# Reading the interface between a nanobody and the NUDIX protein YjhB

The starting design was a 122-residue nanobody (VHH) modelled against ADP-ribose pyrophosphatase YjhB, a NUDIX family protein from Nonomuraea. All structures and binding effects described here came from computation, not experiment.

Target sequence: MRRRSERLLYAANGVDLRVADVELTGGERVERPFIRTPRAAGAVVFHGGRVLLLWRHRPITGTWGWEIPLGEIGPEEEPEQAAARHVEEQTGLRPGPLLPLMRIRPAGDVADCEHIVFAAHQPEPAPAPVTAPEARDDASQDDGDEGRERAEWVPMLRVQALIEEQAITSATTSAALLHFLADLLQARPAH

Starting nanobody: QVQLVESGGGMVQPGGSLRLSCAASGFDFEFSWMSWVRRAPGKGPEWVSTIKSNGGEAYYADSVKGRFTISRDNAKNTLYLQMNSLKPEDTALYYCARLSHLAESLLGFLHWGQGTQVTVSS

Predicted structure:
């Protein structure tokens, strides 16, 4: 199979709805609608057995979940630079050196979208995230309820349980965290 | 299966040149930082050079700056080290290595090759 051509149906705010004209193996031609988005970059920011995650509400699905910091790569911006910028903008933390972790294409059957994920190991001691409840002088108390977006250091060992609880449902976040954990386990000496 | 296979080593006189190659397979080479590391007789590993994924930036140990050039061909999954003005001190087993995001030192690489011997002597 190959994509022969495509045409734009709708575009707004960096999101394109397109239709591809695809030639199947037998020569048959079919139309496949898909979405194209700008590439995005993000990071697994790790310190002391914990990963820096954002508790976020996604209005389109009406759901809350933990996600890695991630966002669009700007024009002329390198993926590493974009990942570092998004970590700082979304959490207030300047990440340590960023190294490649993985590239992933979420929902590749309906989307032309690439997420580029880096890993950063923070030196001791890690600074608190910008949204730390005690650093905010306001009337609200952040006890981890669904009503407040925030950044937290989450135990890496909790990641599988959070996926099972549906507190992590992002494909990119799930894949990146599990890949990172697998690398840690492979690097350990026996015991 | 990750494989890193170095080649291009040999014997050369001081002031000579060699070009090392490393054939890579079994991982996302295009999205990996790659390094050359060497081990001289009786010594521990010494970092030589590192190159970012798309060849945009390269870094060198002081002992080789200006003489060695790291490069990569992502279409062929191949890493190179051009070594010019070779000195007897450059005699070592040269390894191709994939940099780990767990690395905090020269020895924190995910994968290593078998190495290729470079001998600089008159």
């Amino acid at each position: 199979m190959r994509r022969r051509s495509e045409r734009l149906l709708y575009a707004a705010n960096g999101v394109d709805l397109r239709v591809a004209d695809v030639e199947l193996t037998g020569g048959e031609r079919v139309e496949r609608p898909f979405i194209r988005t700008p590439r995005a970059a993000g990071a697994v920011v790790f310190h002391g057995g914990r990963v820096l995650l954002l508790w976020r509400h996604r209005p389109i699905t009406g759901t809350w979940g933990w996600e890695i910091p991630l966002g669009e790569i700007g024009p002329e911006e390198e993926p590493e630079q974009a990942a570092a910028r998004h970590v700082e903008e979304q959490t207030g933390l300047r990440p340590g050196p960023l190294l490649p972790l993985m590239r992933i294409r979420p929902a590749g059957d309906v989307a032309d979208c690439e997420h580029i994920v880096f890993a950063a190991h923070q030196p001791e001691p890690a600074p608190a995230p910008v949204t730390a409840p005690e650093a905010r002088d306001d009337a609200s108390q952040d006890d981890g309820d669904e009503g407040r977006e925030r950044a937290e250091w989450v135990p890496m060992l909790r990641v599988q349980a959070l996926i099972e609880e549906q507190a992590i449902t992002s494909a990119t976040t799930s894949a990146a965290l599990l890949h990172f954990l697998a690398d840690l386990l492979q690097a350990r000496p026996a015991h | 299966q990750v494989q890193l296979v170095e080649s291009g080593g040999g014997m050369v006189q001081p002031g000579g040149s060699l070009r090392l190659s490393c054939a890579a397979s079994g991982f996302d080479f295009e999205f990996s930082w790659m390094s050359w590391v060497r081990r001289a007789p009786g010594k521990g590993p010494e970092w030589v050079s590192t190159i970012k994924s798309n060849g945009g930036e390269a870094y060198y140990a002081d002992s080789v700056k200006g003489r060695f050039t790291i490069s990569r061909d992502n279409a062929k999954n191949t890493l190179y080290l051009q070594m010019n003005s070779l000195k007897p001190e450059d005699t070592a087993l040269y390894y191709c290595a994939r940099l780990s995001h767990l690395a905090e030192s020269l020895l924190g690489f995910l994968h290593w090759g078998q190495g290729t011997q470079v001998t600089v002597s008159s």

Residues are numbered sequentially along each chain, not by an antibody scheme. In the binder's CDR1, D28 and E30 formed salt bridges with target R103, F31 lay against target P100, M102, R103, I116 and F118, and W33 covered target L99 and P100. In CDR2, K52 paired with target E80.

In CDR3, binder L99 met the target's own L99, and binder L102 rested on target D183 and L184. Binder H101 sat among target L101, A119, F180 and D183, hydrogen bonding to D183 and, through its backbone, to target H121.

Every substitution below is in the binder, and each variant was compared with the parent sequence, meaning the best design at that point.

## 1. F31→V/S100→T

Predicted binding with F31→V/S100→T worsened sharply. F31 had filled a largely hydrophobic patch around target M102, I116 and F118, while S100 only grazed target L99. The variant could not be placed reliably. Valine plausibly covered too little of that patch, although the two substitutions were not separated.

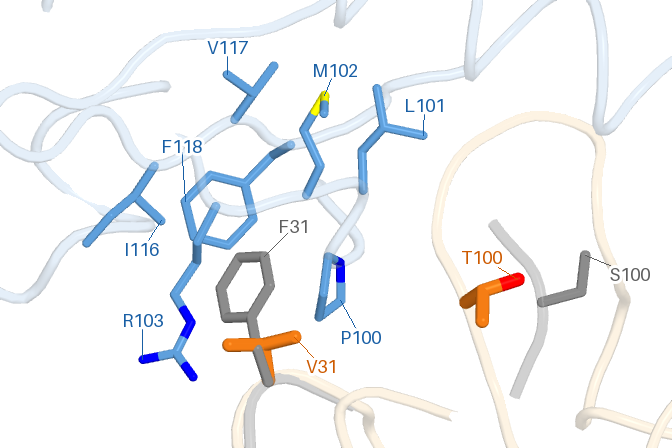
F31→V/S100→T overlaid on the parent pose near target P100, M102, I116 and F118, with old side chains gray, new ones orange and target residues blue. In every panel, a dashed line is a polar contact in that particular model; only those that persist from model to model count as bonds in the text.

## 2. K52→W/L99→P

Compared with the parent sequence, K52→W/L99→P produced much looser modelled binding. No dependable pose emerged. Tryptophan cannot replace lysine's salt bridge to target E80, and proline may have distorted CDR3 where it met target L99.

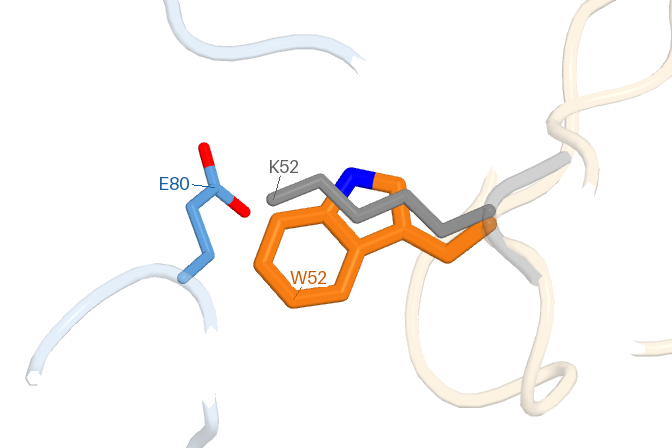
K52→W overlaid on the parent pose beside target E80.

## 3. E30→D/S105→G

The computed verdict on E30→D/S105→G was roughly neutral for binding, so the parent sequence stayed. The shorter aspartate only brushed target R103, where glutamate had made a salt bridge. Binder position 105 had no steady contact before or after, while binder L102 gained packing against target F180.

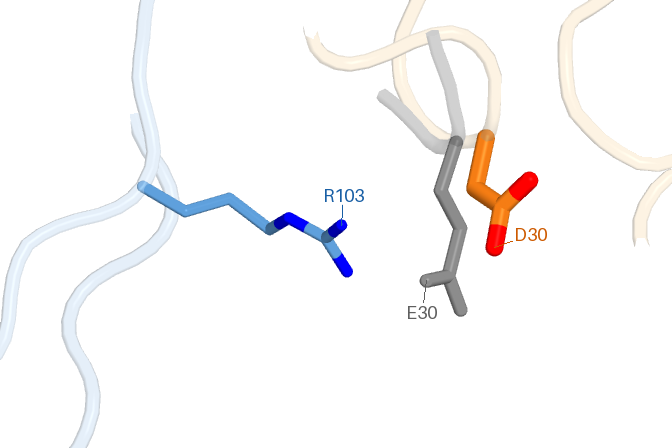
E30→D beside target R103.

## 4. F31→W/H101→A

In the F31→W/H101→A variant, the binder's predicted hold on the target was far weaker, and its placement was uncertain. Alanine removed the ring that had packed near target F180 and hydrogen bonded to target D183. Tryptophan may also have been too bulky for the site F31 occupied.

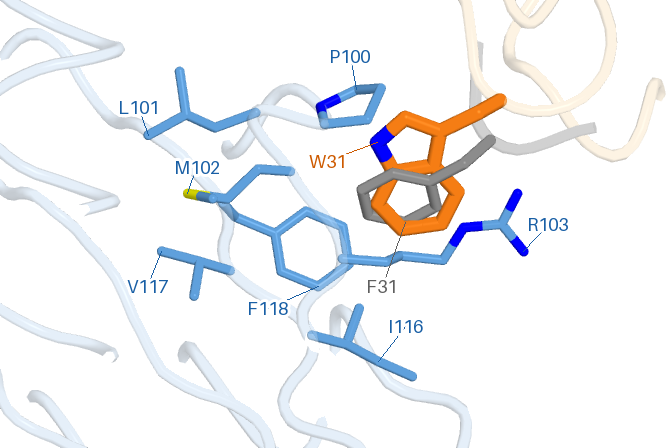
F31→W against target P100, M102, R103, I116 and F118.

## 5. S32→V/W33→K

For S32→V/W33→K, binding was expected to deteriorate severely. S32 had only skimmed target P100, whereas W33 had covered target L99 and P100. With no trustworthy pose to inspect, one reasonable inference is that a charged lysine suited this nonpolar surface poorly.

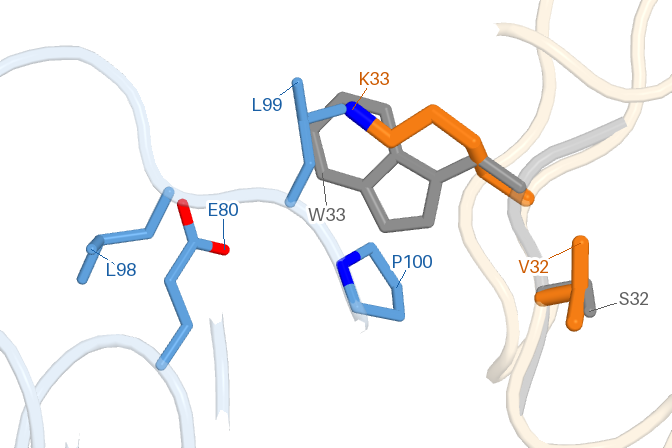
S32→V/W33→K overlaid on the parent pose near target E80, L98, L99 and P100.

## 6. E30→K

In the E30→K variant, modelled recognition of the target was poorer, with no well-defined pose. The substitution put a positive charge where glutamate had paired with target R103. Repulsion would explain why lysine was costly when the aspartate in variant 3 was tolerated.

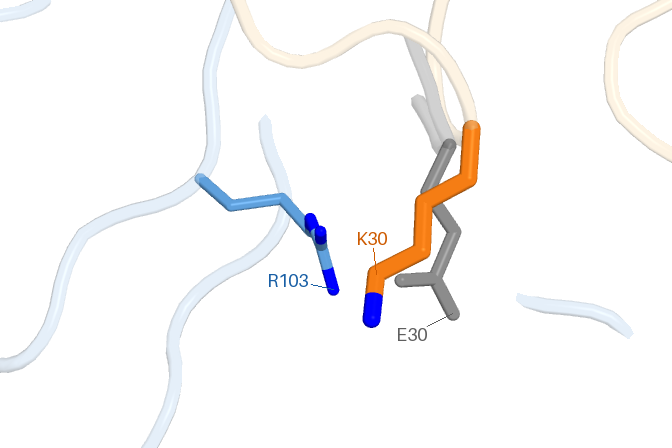
E30→K beside target R103.

## 7. E30→D

Predicted binding with E30→D alone held about level, and the substitution was not kept. The salt bridge to target R103 again faded to a light touch. Binder L102 gained contact with target F180, and binder H101 lost contact with target A119. This bridge seemed dispensable, perhaps because binder D28 engaged the same arginine.

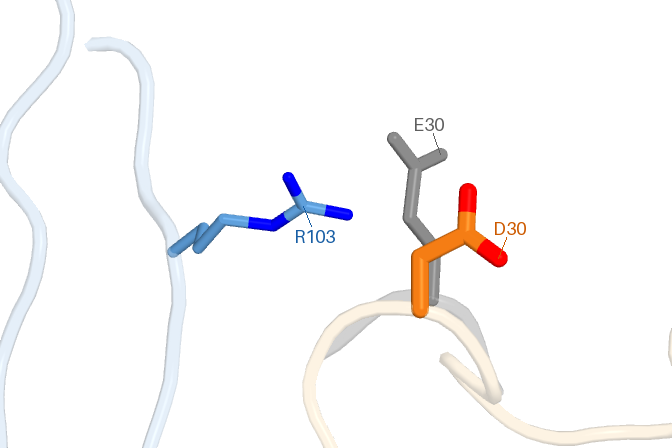
The single substitution E30→D next to target R103.

## 8. A103→L/S105→G

Relative to the parent sequence, A103→L/S105→G produced tighter predicted binding, and this variant became the new parent. A103 had made no steady contact, but leucine reached target F46 and H121. G105 just brushed target H191.

The pose also shifted. Binder framework residue P45 packed against target A190 and made a backbone hydrogen bond with target H191, while binder R98 formed a salt bridge with target D183. Binder H101 gave up its packing on target L101 and A119 and its backbone bond to target H121. Since S105→G had made little difference in variant 3, the added hydrophobic reach was the likelier cause, though glycine may have helped the loop rearrange.

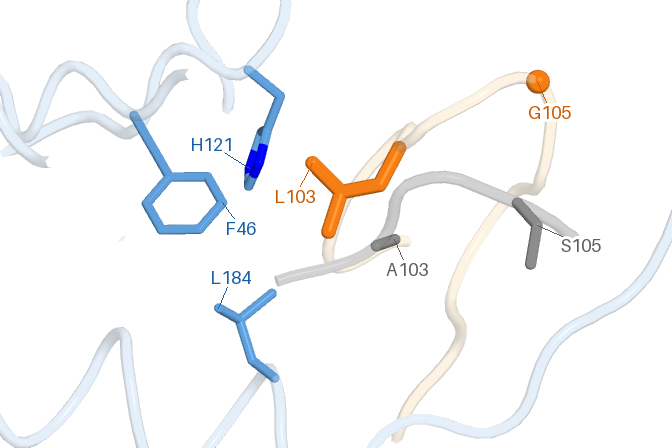
A103→L/S105→G near target F46, H121 and L184, with the old binder overlaid on the new pose.

## 9. S100→H/L102→N

The computed verdict on S100→H/L102→N was destabilizing for binding. Both original residues had made only light contacts in the new parent. H100 packed against and hydrogen bonded to target D183, while N102 made only glancing contacts.

Their neighbours rearranged. Binder H101 traded packing on target H121 and L184 for contacts with target F46, L99 and A119, and binder L103 lost target F46. That disruption may have outweighed the added hydrogen bonds.

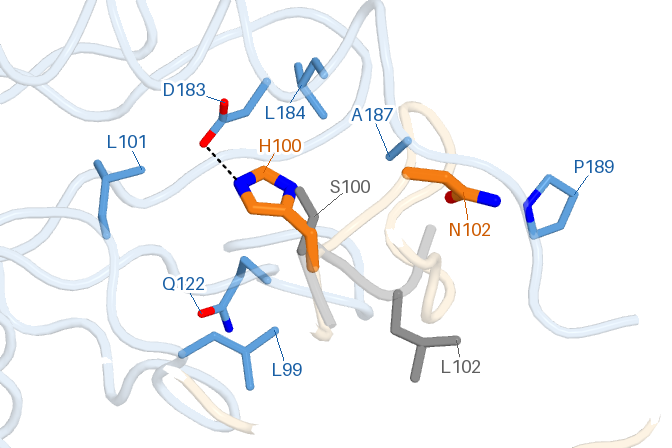
S100→H/L102→N among target L99, Q122, D183, L184 and A187.

## 10. F109→P

With F109→P, the binder's modelled hold on the target was much weaker, and no reliable pose remained. F109 had made a backbone-to-backbone hydrogen bond with target R188 and packed against target A190. Proline lacks an amide hydrogen and restricts the main chain, so it probably disturbed this pairing as well as removing the aromatic contact.

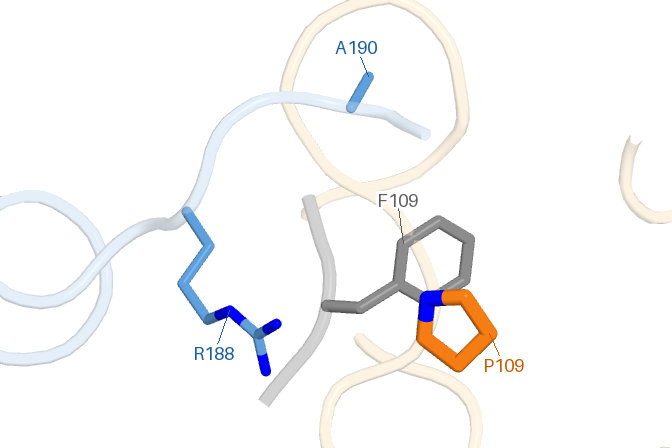
F109→P beside target R188 and A190.

## 11. W33→A/K52→W

For W33→A/K52→W, binding was predicted to deteriorate greatly. Alanine hardly reached target L99 and P100, which W33 had covered. K52 had only a marginal contact with target E80 in this parent, and its replacement packed against target L99 and hydrogen bonded to the backbone of target L98. Binder L103 also gained target L184. These additions apparently could not make up for the missing ring at position 33.

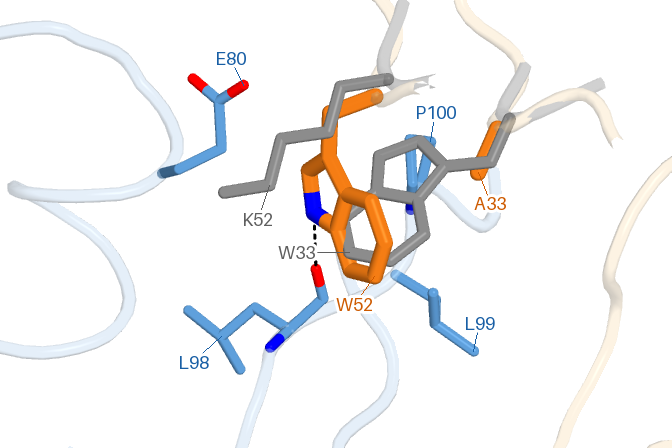
W33→A/K52→W near target E80, L98, L99 and P100.

## 12. G105→R/F109→Y

In the G105→R/F109→Y variant, computed recognition of the target was far poorer. G105 had lightly touched target H191, and F109 had engaged target R188 and A190. Arginine might have constrained the loop, or the tyrosine hydroxyl might have fitted badly, but without a credible pose the cause stayed unclear.

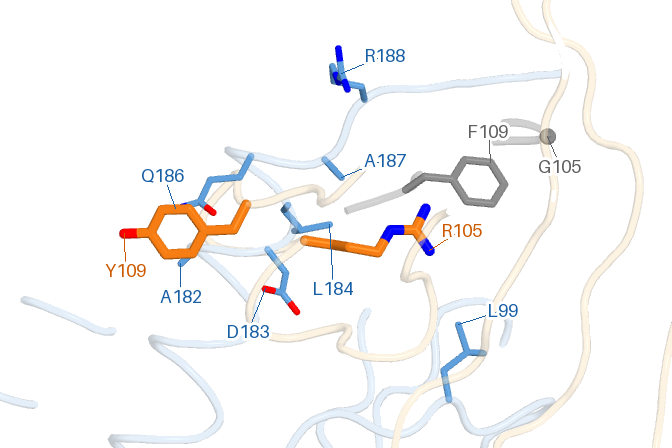
G105→R/F109→Y overlaid on the parent pose near target D183, Q186, A187 and R188.

## 13. F31→L/L107→F

Modelled binding with F31→L/L107→F worsened drastically, leaving no convincing placement. L107 had paired its backbone with that of target A190, and F31 had occupied the patch around target F118. This result, like those with valine and tryptophan, was consistent with a preference for phenylalanine at position 31, but each of those variants carried a second substitution.

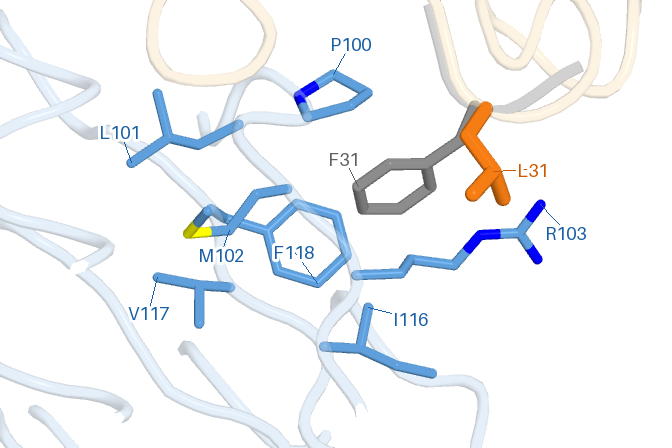
F31→L overlaid on the parent pose against target P100, M102, I116 and F118.

## 14. W33→L

Set against the parent sequence, W33→L produced much looser predicted binding and no secure pose. This single substitution isolated the importance of W33. Hydrophobicity alone seemed insufficient at target L99 and P100, which probably favored the broad, flat indole ring.

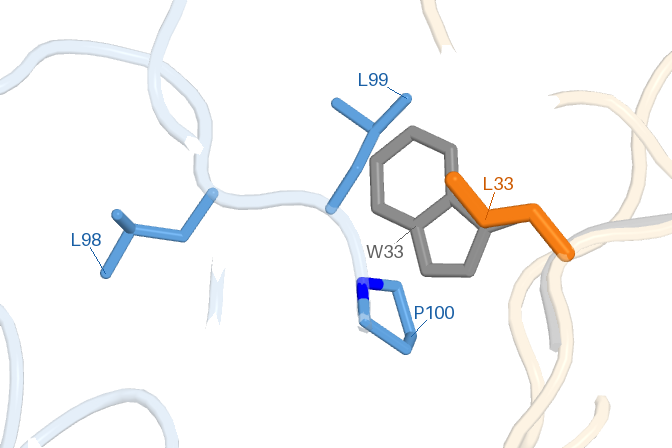
W33→L overlaid on the parent pose near target L98, L99 and P100.

## 15. L103→F/L110→Y

The computed verdict on L103→F/L110→Y was strongly destabilizing for binding. L103 had packed against target F46 and H121, but F103 found no steady contact here. Y110 contacted and hydrogen bonded to target D183 but lacked leucine's packing on target Q186 and A187. Binder R98 lost its salt bridge to target D183, suggesting that tyrosine competed for that carboxylate.

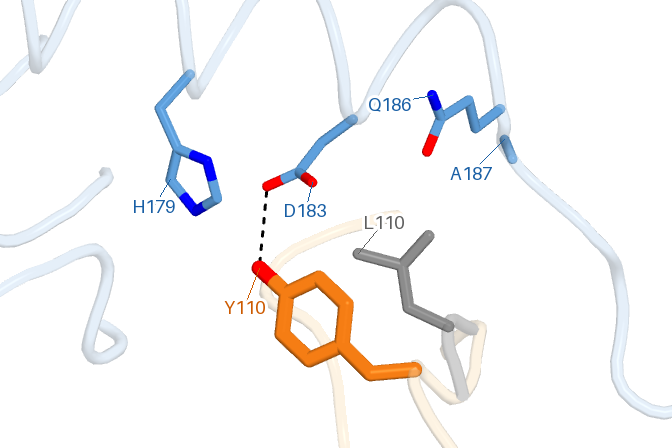
L110→Y near target H179, D183, Q186 and A187.

## 16. L103→F/G108→L

In the L103→F/G108→L variant, the binder's predicted hold was stronger, and both substitutions were carried forward. F103 kept leucine's contacts with target F46 and H121 and added target L184. L108 lay against target A187, R188 and P189, which glycine had scarcely touched.

Elsewhere, binder K52 regained its salt bridge with target E80, and binder H101 packed against target F180 and D183, while binder P45 and L106 lost contacts with target H191. Neither substitution was tested alone, and the contrast with variant 15 suggested that the fit of F103 depended on the rest of the loop.

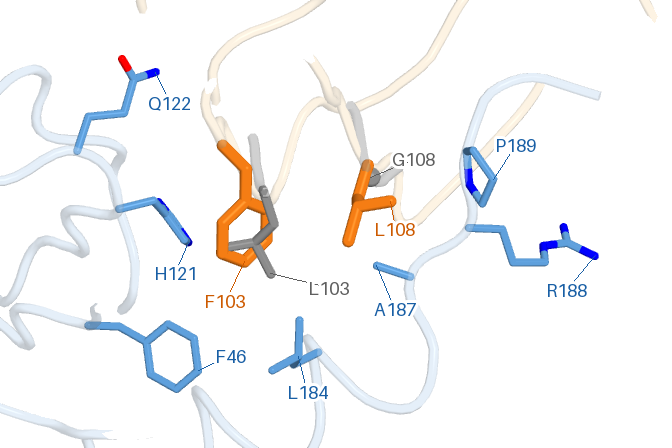
L103→F/G108→L among target F46, H121, L184, A187, R188 and P189.

## 17. L99→I/L108→V

For L99→I/L108→V, binding was expected to deteriorate steeply. Binder I99 still met target L99, but V108 retained only target A187, losing R188 and P189. Binder L102 also lost its backbone hydrogen bond to target Q122. Valine's shorter reach may have mattered, and either β-branched residue could have strained the loop.

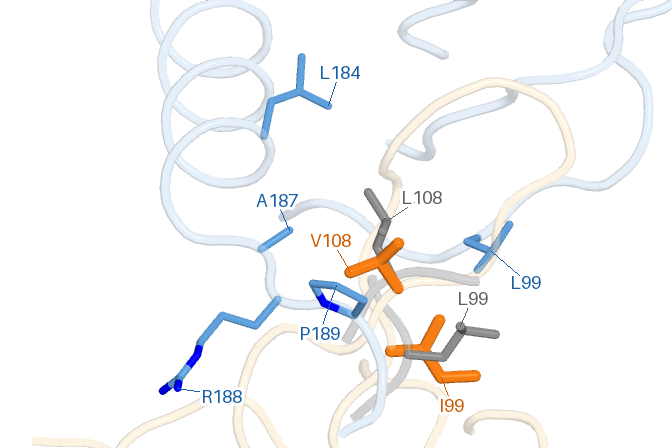
L99→I/L108→V near target L99, A187, R188 and P189.

## 18. L110→A

In the L110→A variant, predicted recognition of the target was better, and the substitution was kept. Alanine still touched target D183 but gave up target Q186 and A187. Binder S100 gained packing on target D183, binder H101 hydrogen bonded to target H121, and binder P45 recovered its backbone bond with target H191. The salt bridge from binder K52 to target E80 was lost. A smaller side chain may have let the surrounding residues settle more favorably.

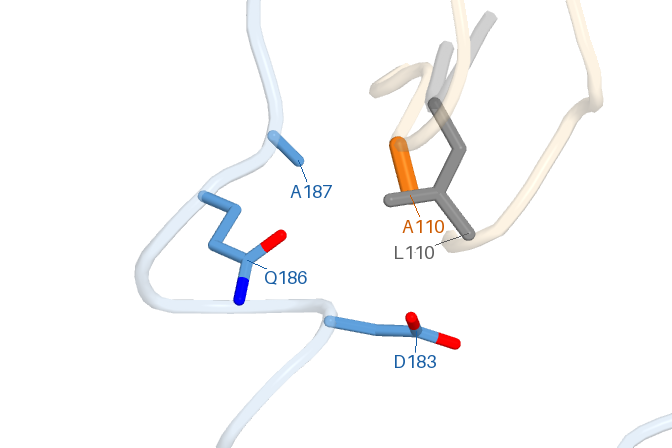
L110→A beside target D183, Q186 and A187.

## The resulting design and what the target favors

Variant 18 was the best overall, carrying A103→F/S105→G/G108→L/L110→A relative to the start. Its predicted binding was far better than that of the starting design, and its interface was modelled with confidence.

Final sequence: QVQLVESGGGMVQPGGSLRLSCAASGFDFEFSWMSWVRRAPGKGPEWVSTIKSNGGEAYYADSVKGRFTISRDNAKNTLYLQMNSLKPEDTALYYCARLSHLFEGLLLFAHWGQGTQVTVSS

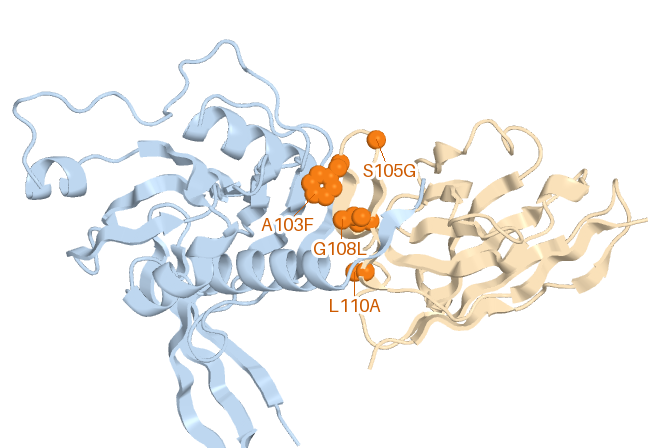
The whole final complex, with the target pale blue, the binder pale orange and side chains that differ from the start shown as orange spheres.

In CDR1, the predictions favored aromatic anchors: phenylalanine at 31 on the patch around target M102, I116 and F118, and tryptophan at 33 over target L99 and P100. Acidic residues at binder positions 28 and 30 suited target R103, with either glutamate or aspartate accepted at 30.

In CDR3, the favored design placed R98 against target D183 and H101 among target H121, F180, D183 and L184. It combined a large hydrophobic residue at 103, facing target F46, with glycine at 105, leucine at 108 and a small alanine at 110. The backbones of binder L107, F109 and framework P45 hydrogen bonded to the target's C-terminal stretch from R188 to H191.

The predictions argued against shrinking binder W33, placing a positive charge at 30 or putting proline at 109. Less directly, paired substitutions cautioned against replacing F31 or H101, shortening L108 or putting tyrosine at 110. New hydrogen bonds did not rescue variants that lost the packing at binder position 33 or 103.